# Mutating a minibinder against 3-hydroxyacyl-ACP dehydratase

The target is 3-hydroxyacyl-ACP dehydratase from unclassified Desulfobacterales.

Target sequence: MHPLEQRIAAAMRDKPRIEPNGFVSGRFFFHKDFIGFSGHFPGYPILPACVQIASAFFLIRKTTPSGLFPTLLEKAKFILEIHPEDEVRIDCTRLPESGQEAWKAAVYSGKDLAATFHLTFQKAGGDHE

Starting binder: SAREEALRAVEGLPPRKRELALRIIEKLSESPEVAMQFLGLPTETEEARERARERLKDRPDAAYEFFANFVKKFPEPPPWVFRIMLQAVESAR

The predicted pose of the binder on its target:
Amino acid sequence: MHPLEQRIAAAMRDKPRIEPNGFVSGRFFFHKDFIGFSGHFPGYPILPACVQIASAFFLIRKTTPSGLFPTLLEKAKFILEIHPEDEVRIDCTRLPESGQEAWKAAVYSGKDLAATFHLTFQKAGGDHE
Amino acid sequence: SAREEALRAVEGLPPRKRELALRIIEKLSESPEVAMQFLGLPTETEEARERARERLKDRPDAAYEFFANFVKKFPEPPPWVFRIMLQAVESAR
Repeated sequence: MHPLEQRIAAAMRDKPRIEPNGFVSGRFFFHKDFIGFSGHFPGYPILPACVQIASAFFLIRKTTPSGLFPTLLEKAKFILEIHPEDEVRIDCTRLPESGQEAWKAAVYSGKDLAATFHLTFQKAGGDHE
Repeated sequence: SAREEALRAVEGLPPRKRELALRIIEKLSESPEVAMQFLGLPTETEEARERARERLKDRPDAAYEFFANFVKKFPEPPPWVFRIMLQAVESAR
């Protein structure tokens, strides 16, 4: 587990909720000292897009065999800023598509939708690592 | 400049990561909206874009600064982390 993944896992509040129908949900609390806020912005920290996407990926990995790697991000929309102390929930739903592992992620700050995006995965053995 | 600092920060990365990182830096030069999305600033409405511009008015190089700092603090992430960052900036349209 690389250092960024360790920091995201440390921000997870509870064990993720996994449903057999291709759903996983996790809750996160990013403390103000979380490294992902560094320099971004002094006095007004905002959670970077890459951390939101990586957090969704780490949740999805808990439902799938090891060896899946993200190959495509699409339809990304960033709707609200996410700050320290926000209660973040990320809901990931598997899309019923041909031949590829595709998921939709929805990121909530409290009750408000803050971001959505789609992730597609490929099995290990390529140069995507 | 902050762009030059980012270029220097990525010089030490392994070839695959360095290639992706250079493409990210190039993409960040294309428009303010690309930079906004990279930083996780909302861009879906004109009101959101105006707030993002206000956040950045005294920080025109913020995206380069963040990326340089990320590379320096997280040299170990696998190439897919950089690919996801590149795709995030490529989707800023």

All the structures and binding effects here come from computation, not measurement.

## Isoleucine in place of Gly40

The binder's Gly40 sits in a loop, just grazing the target's Ile46, Leu47 and Ala49. Here's what isoleucine does to this binder: it sharply lowers predicted affinity. The model cannot place the variant reliably, so the new contacts are unknown. Plausibly the loop needs glycine's small size or its unusual backbone freedom.

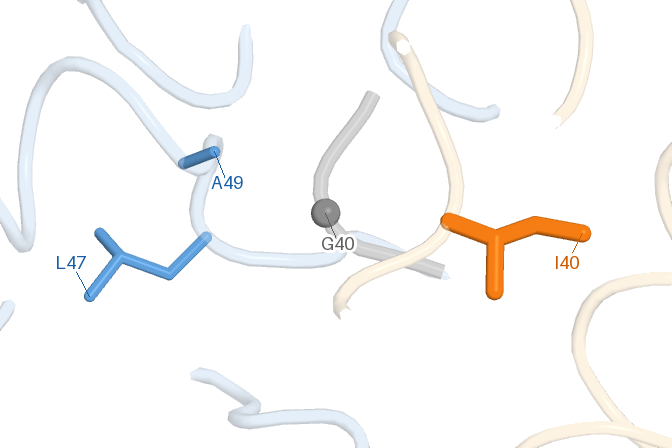
Isoleucine in place of Gly40, overlaid on the earlier pose near target Leu47 and Ala49, with the old side chain gray, the new one orange and target residues blue. Throughout, dashed lines are the polar contacts of just the one model drawn; a bond that most other predictions lack is treated as absent in the text.

## Glutamine in place of Arg59, isoleucine in place of Met85

The binder's loop residue Arg59 rests against target Pro42, and Met85, in helix 6, against target Cys50. Carrying both mutations, the binder is probably no stronger or weaker than the baseline, which stays. Gln59 lies against target Phe41, while Ile85 still covers Cys50. One hydrophobic side chain apparently stands in for another, and arginine's charge looks dispensable.

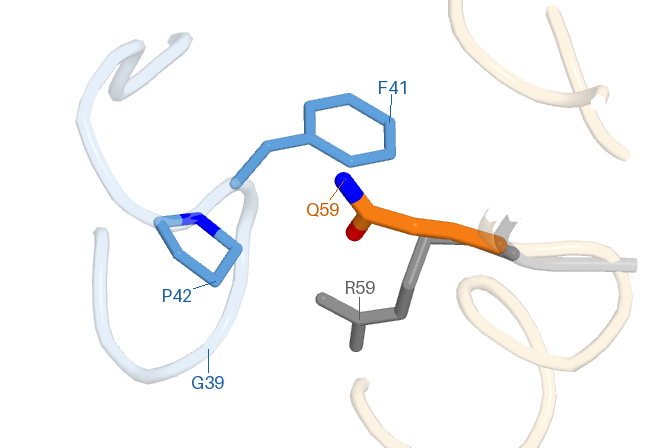
Glutamine in place of Arg59, near target Phe41 and Pro42.

## Alanine in place of Asn69

Asn69, in the binder's helix 5, only brushes target Ser38. The sequence containing alanine is predicted to bind with about the same tightness, so the baseline stands. Ala69 has no lasting contact with the target, and the asparagine presumably contributes little.

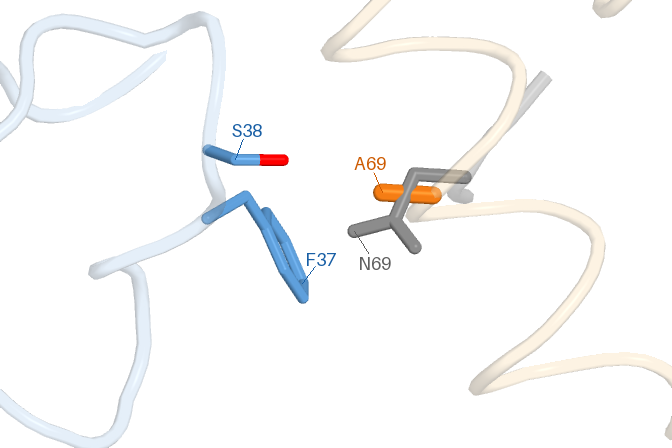
Alanine in place of Asn69, near target Phe37 and Ser38.

## Valine in place of Ile84

From helix 6, the binder's Ile84 presses against target Ile53 and Pro70. Valine seems to leave predicted affinity intact and is not kept. It reaches the same residues, which suggests this hydrophobic patch accepts a slightly shorter branched side chain.

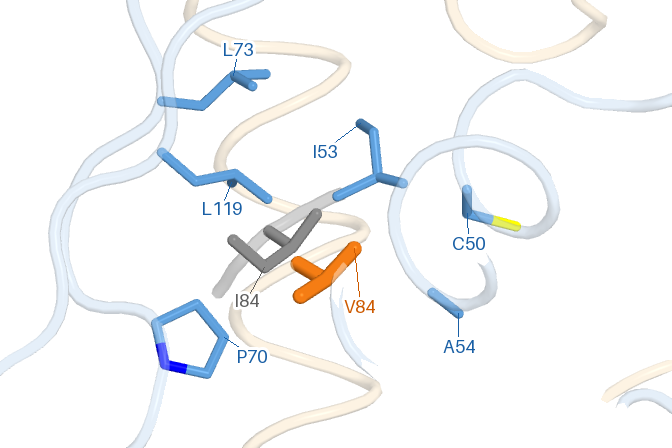
Valine in place of Ile84, among target residues including Cys50, Ile53 and Pro70.

## Serine in place of Thr43, glycine in place of Glu44

In the binder's loop, Thr43 forms a backbone-to-backbone hydrogen bond with target Phe78, and Glu44 leans on target Lys77. Here's what the pair does: it keeps predicted affinity essentially unchanged, and the baseline too. Ser43 preserves the hydrogen bond, while Gly44 only skims Phe78. The main chain probably matters more here than either side chain.

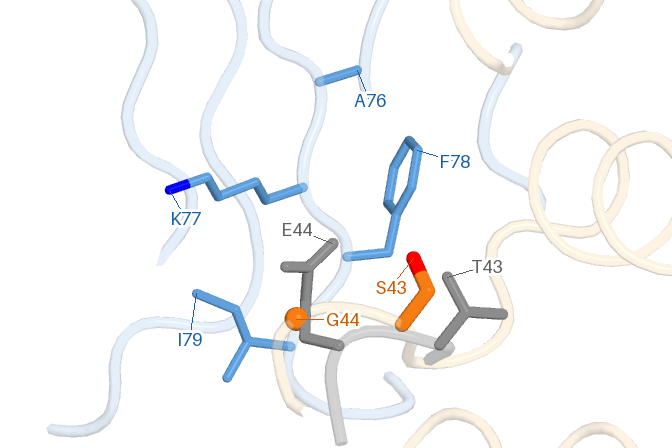
Serine in place of Thr43 and glycine in place of Glu44, beside target Lys77, Phe78 and Ile79.

## Leucine in place of Pro42, lysine in place of Trp80

The binder's loop residue Pro42 nestles against target Ile79, Leu80 and Glu81. Trp80, in helix 6, covers target Phe57, Phe58 and Pro70. Carrying these mutations, the binder is probably far weaker than the baseline, and it has no dependable modelled position. Losing proline could loosen the loop, and lysine would bring charge to a greasy surface. Either or both could be responsible.

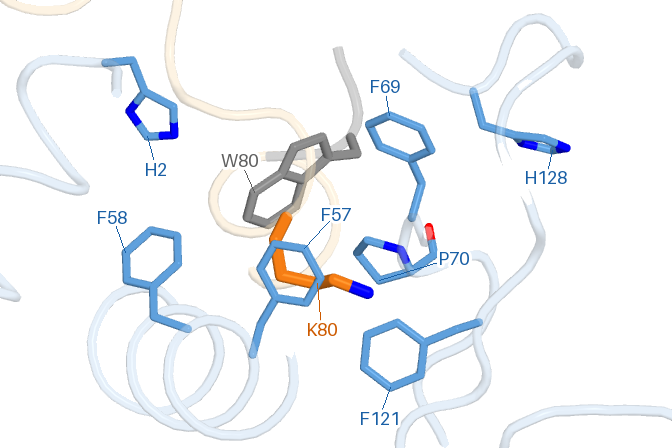
Lysine in place of Trp80, overlaid on the earlier pose near target Phe57, Phe58 and Pro70.

## Valine in place of Ile24, tyrosine in place of Phe66

Ile24, in the binder's helix 2, makes no consistent target contact. Phe66, in helix 5, sits against target His40, Pro48 and Cys50. The sequence containing both mutations is predicted to bind more tightly and becomes the baseline.

Tyr66 stays against His40 and Pro48 and hydrogen bonds to the backbone of target Gly36. Elsewhere, binder Phe38 gains a backbone-to-backbone hydrogen bond with target Ala49. Tyrosine is the likelier contributor, since it keeps the ring and adds a hydroxyl that finds a partner. Val24 remains off the interface, but its effect is not separated out.

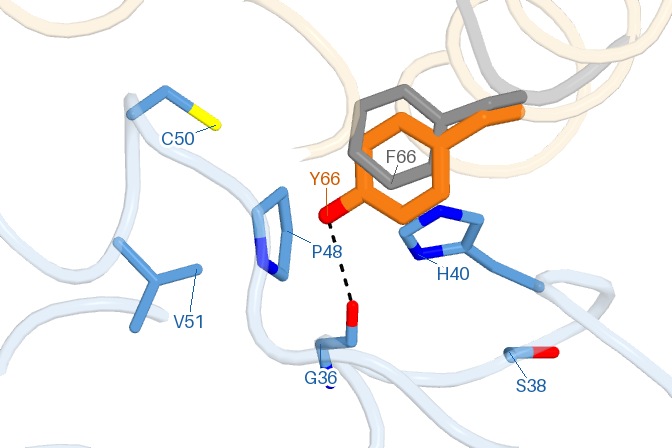
Tyrosine in place of Phe66, with target Gly36, His40 and Pro48.

## Arginine in place of Phe38, phenylalanine in place of Leu56

The binder's Phe38, in helix 3, makes that backbone bond to target Ala49, and Leu56, in helix 4, touches target Phe41. These mutations seem to diminish predicted affinity greatly and are dropped. Phe56 still meets Phe41, but Arg38 hardly reaches Ala49. Its hydrogen bond is gone, as is the one from binder Tyr66 to target Gly36. Those losses may explain the decline, though neither mutation can be singled out.

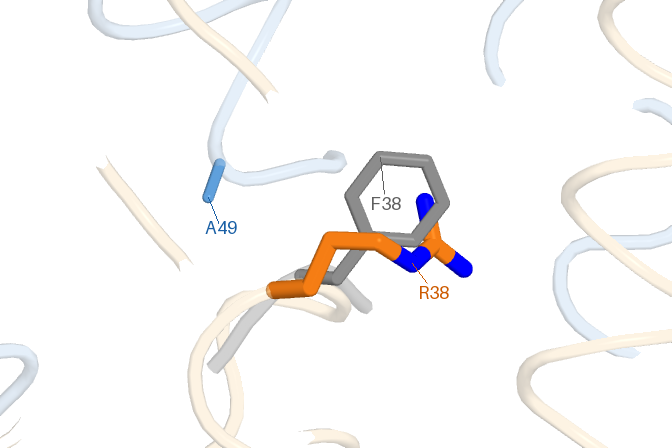
Arginine in place of Phe38, near target Ala49.

## Tryptophan in place of Phe38, alanine in place of Glu44

The baseline has Phe38 bonded to target Ala49 and Glu44 against target Lys77. Here's what these replacements do: they lower predicted affinity, so the baseline holds. Ala44 makes a backbone hydrogen bond with target Phe78 and touches Ile79, but Trp38 loses the Ala49 bond. Since an earlier design tolerates glycine at 44, suspicion leans toward the bulky tryptophan.

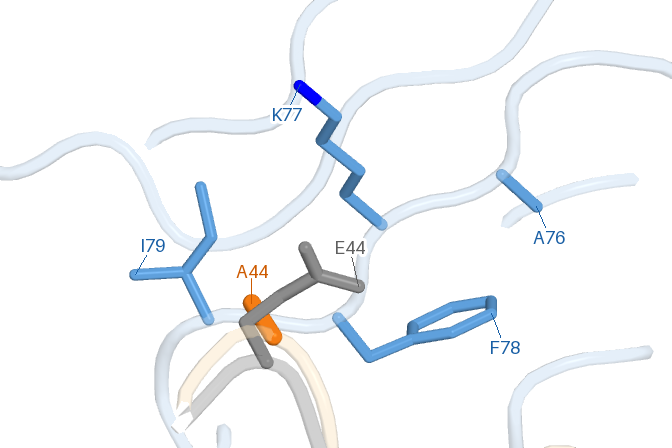
Alanine in place of Glu44, beside target Lys77, Phe78 and Ile79.

## Leucine in place of Gln87

Gln87, in the binder's helix 6, lies along Leu72 and Leu73 of a target strand. Carrying leucine, the binder is probably stronger than the baseline, and this design takes over. Leu87 fits against target Pro70, Thr71 and Leu72, and binder Arg83 also settles against Pro70. A nonpolar side chain likely suits this largely hydrophobic stretch better than an amide.

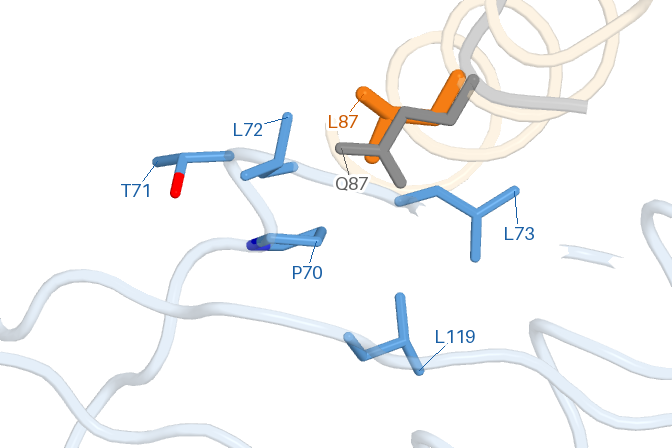
Leucine in place of Gln87, along target Pro70, Thr71, Leu72 and Leu73.

## Aspartate in place of Glu44, tyrosine in place of Leu87

The binder's Glu44 touches target Lys77, and its new Leu87 covers target Pro70 through Leu72. The sequence containing this pair is predicted to bind more loosely and is set aside. Asp44 forms a backbone hydrogen bond with target Phe78. Tyr87 hydrogen bonds to the backbone of Pro70 and Thr71, but leaves Leu72, and binder Arg83 comes off Pro70. The added bonds may not repay the disturbed packing, although aspartate could share the blame.

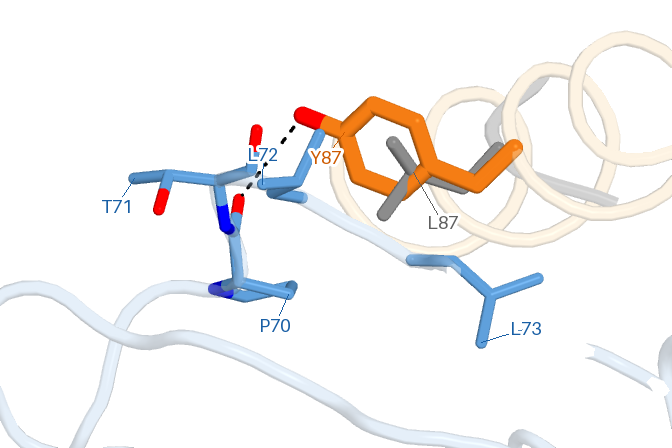
Tyrosine in place of Leu87, along target Pro70 through Leu73.

## Aspartate in place of Gln37, methionine in place of Trp80

Gln37, in the binder's helix 3, rests on target Phe78, while Trp80 now touches target Glu5 and Phe57. The two mutations seem to diminish predicted affinity and are not retained. Asp37 has only glancing contact with Ala49 and Phe78, and Met80 lies against Phe57 and Pro70. A short, charged group is likely a poor partner for Phe78, and methionine lacks tryptophan's broad face, so both may contribute.

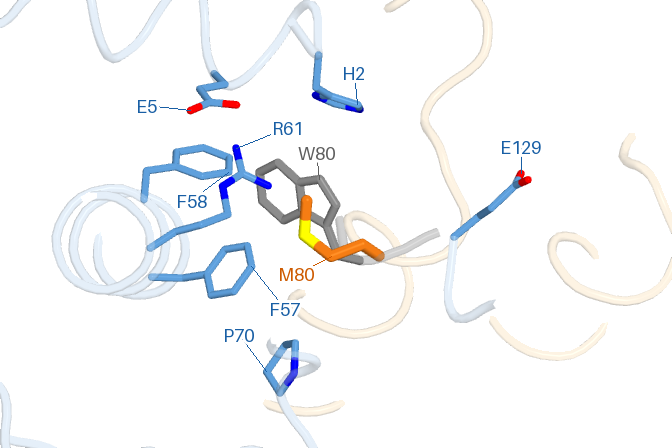
Methionine in place of Trp80, near target Glu5, Phe57 and Pro70.

## Asparagine in place of Gly40

The binder's Gly40 lightly touches target Ile46 through Ala49, along with Glu81. Here's what asparagine does: it lowers predicted affinity a great deal, so glycine stays. Asn40 hydrogen bonds to the backbone of target Leu47 and contacts Pro48, Ala49 and Phe78, but binder Phe38 loses its bond to Ala49. With both isoleucine and asparagine faring badly, the inference is that a side chain here distorts a close backbone fit.

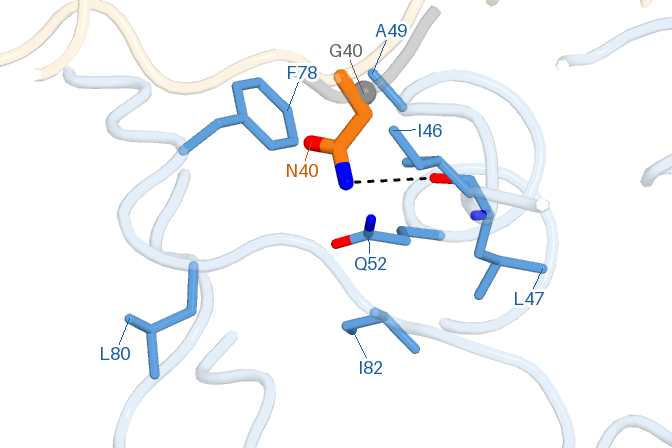
Asparagine in place of Gly40, among target Leu47, Ala49 and Phe78.

## Asparagine in place of both Lys73 and Glu76

Lys73, in the binder's helix 5, touches target Ile35, and the loop residue Glu76 has no persistent partner on the target. Carrying both asparagines, the binder is probably stronger, and it becomes the baseline. Asn73 still touches Ile35, and Asn76 remains unengaged. Binder Trp80 regains target Pro70 while binder Ser91 leaves target Leu73, but the contacts offer no clear explanation for the gain.

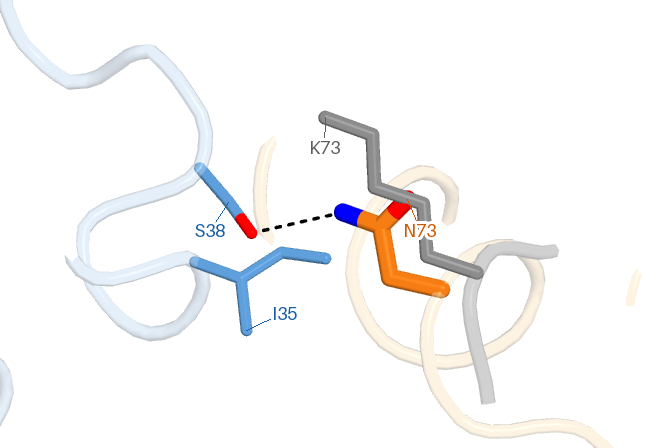
Asparagine in place of Lys73, near target Ile35 and Ser38.

## Valine in place of Phe38

The binder's Phe38 engages target Ala49 through its backbone. The sequence containing valine is predicted to bind more loosely, so phenylalanine stays. Val38 keeps the hydrogen bond, so a lost bond cannot explain every decline at this position. Perhaps the phenyl ring supports the binder's own structure in a way that arginine, tryptophan and valine do not.

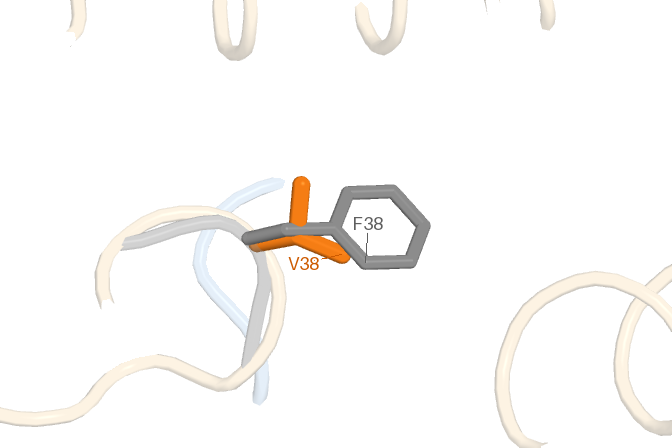
Valine in place of Phe38, with no target residue near enough to draw.

## Lysine in place of Val81, glutamate in place of Arg83

In the binder's helix 6, Val81 touches target Leu4, and Arg83 lies over target Phe69 and Pro70. This pair seems to diminish predicted affinity severely, leaving the baseline in place. Lys81 hydrogen bonds to target His2 and still meets Leu4, while Glu83 keeps arginine's partners. With so much contact preserved, the cause is uncertain. Burying lysine beside Leu4 or reversing the charge at 83 could each be costly.

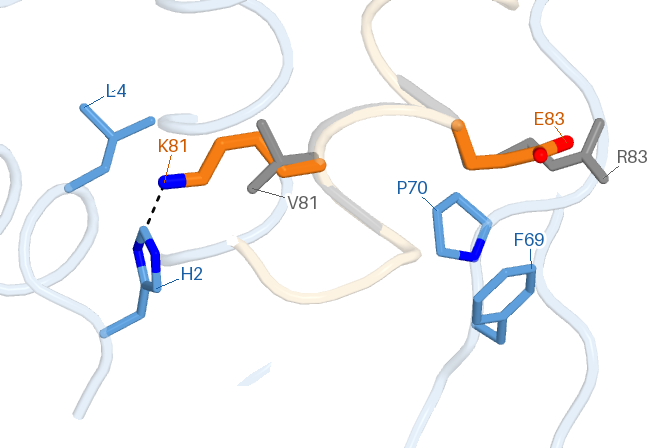
Lysine in place of Val81 and glutamate in place of Arg83, near target His2, Leu4, Phe69 and Pro70.

## Isoleucine in place of Arg55

Arg55, in the binder's helix 4, lies against target Phe41 and Tyr44, hydrogen bonds to Tyr44 and forms a salt bridge with Glu81. Here's what isoleucine does: it keeps predicted affinity about level, and the baseline is retained. Ile55 touches only Phe41. The polar interactions apparently bring little net benefit, as often happens where water competes for them.

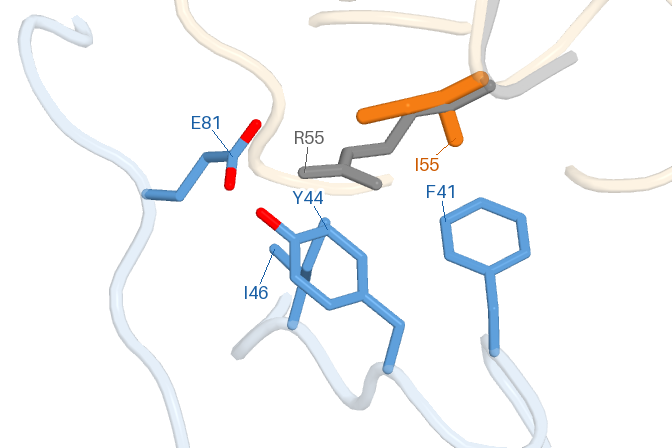
Isoleucine in place of Arg55, near target Phe41, Tyr44 and Glu81.

## Tyrosine in place of Trp80, serine in place of Leu87

The binder's Trp80 now spans target Glu5, Ala54, Phe57, Phe69 and Pro70, and Leu87 covers target Pro70 through Leu73. Carrying these mutations, the binder is probably weaker than the baseline, which stands. Tyr80 hydrogen bonds to Glu5 and keeps Phe57 but gives up the rest, and Ser87 reaches only Leu73. Both cover less hydrophobic surface, a likely shared cause.

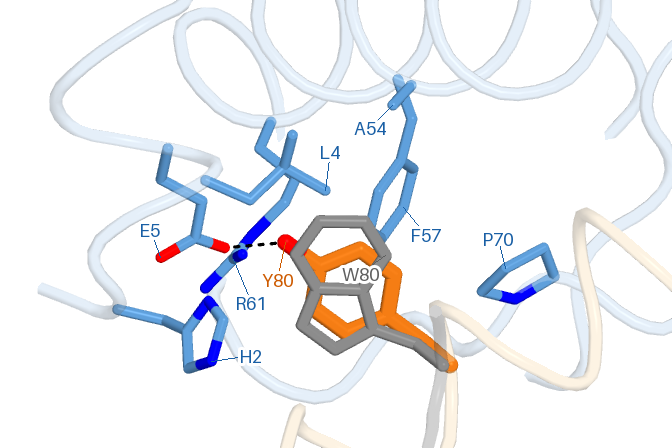
Tyrosine in place of Trp80, near target Glu5, Ala54, Phe57 and Pro70.

## What this target wants from a binder

The best design combines Val24, Tyr66, Asn73, Asn76 and Leu87. It is predicted to bind far better than the starting binder, with a confidently modelled interface.

Final binder: SAREEALRAVEGLPPRKRELALRVIEKLSESPEVAMQFLGLPTETEEARERARERLKDRPDAAYEYFANFVKNFPNPPPWVFRIMLLAVESAR

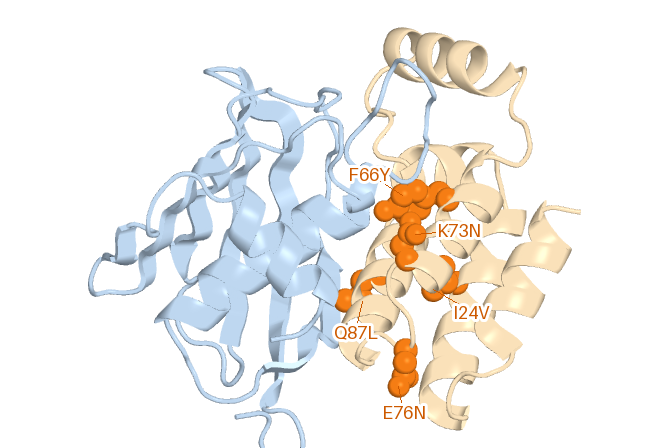
The final complex, with the target pale blue, the binder pale orange and the mutated side chains as orange spheres.

The predictions favor hydrophobic coverage from helix 6. That means tryptophan at binder position 80 over target Phe57 and Pro70, isoleucine or valine at 84 against Ile53, and leucine at 87 along Pro70 through Leu73. Leucine's benefit is isolated, whereas Trp80 is only ever replaced alongside another mutation.

They also favor a close fit around target Ala49, with phenylalanine at binder position 38 and glycine at 40. Tyrosine at 66, reaching the backbone of target Gly36, belongs to an improving pair, as do the asparagines at 73 and 76. Binder positions 43, 55, 59, 69 and 85 appear tolerant of the replacements tried.

The models argue against a side chain at 40, against replacing Phe38, and, less cleanly, against new charges at 37, 80, 81 or 83. They also caution against giving up fit for hydrogen bonds: Asn40, Tyr80, Lys81 and Tyr87 each add such bonding, yet all belong to designs predicted to bind more weakly.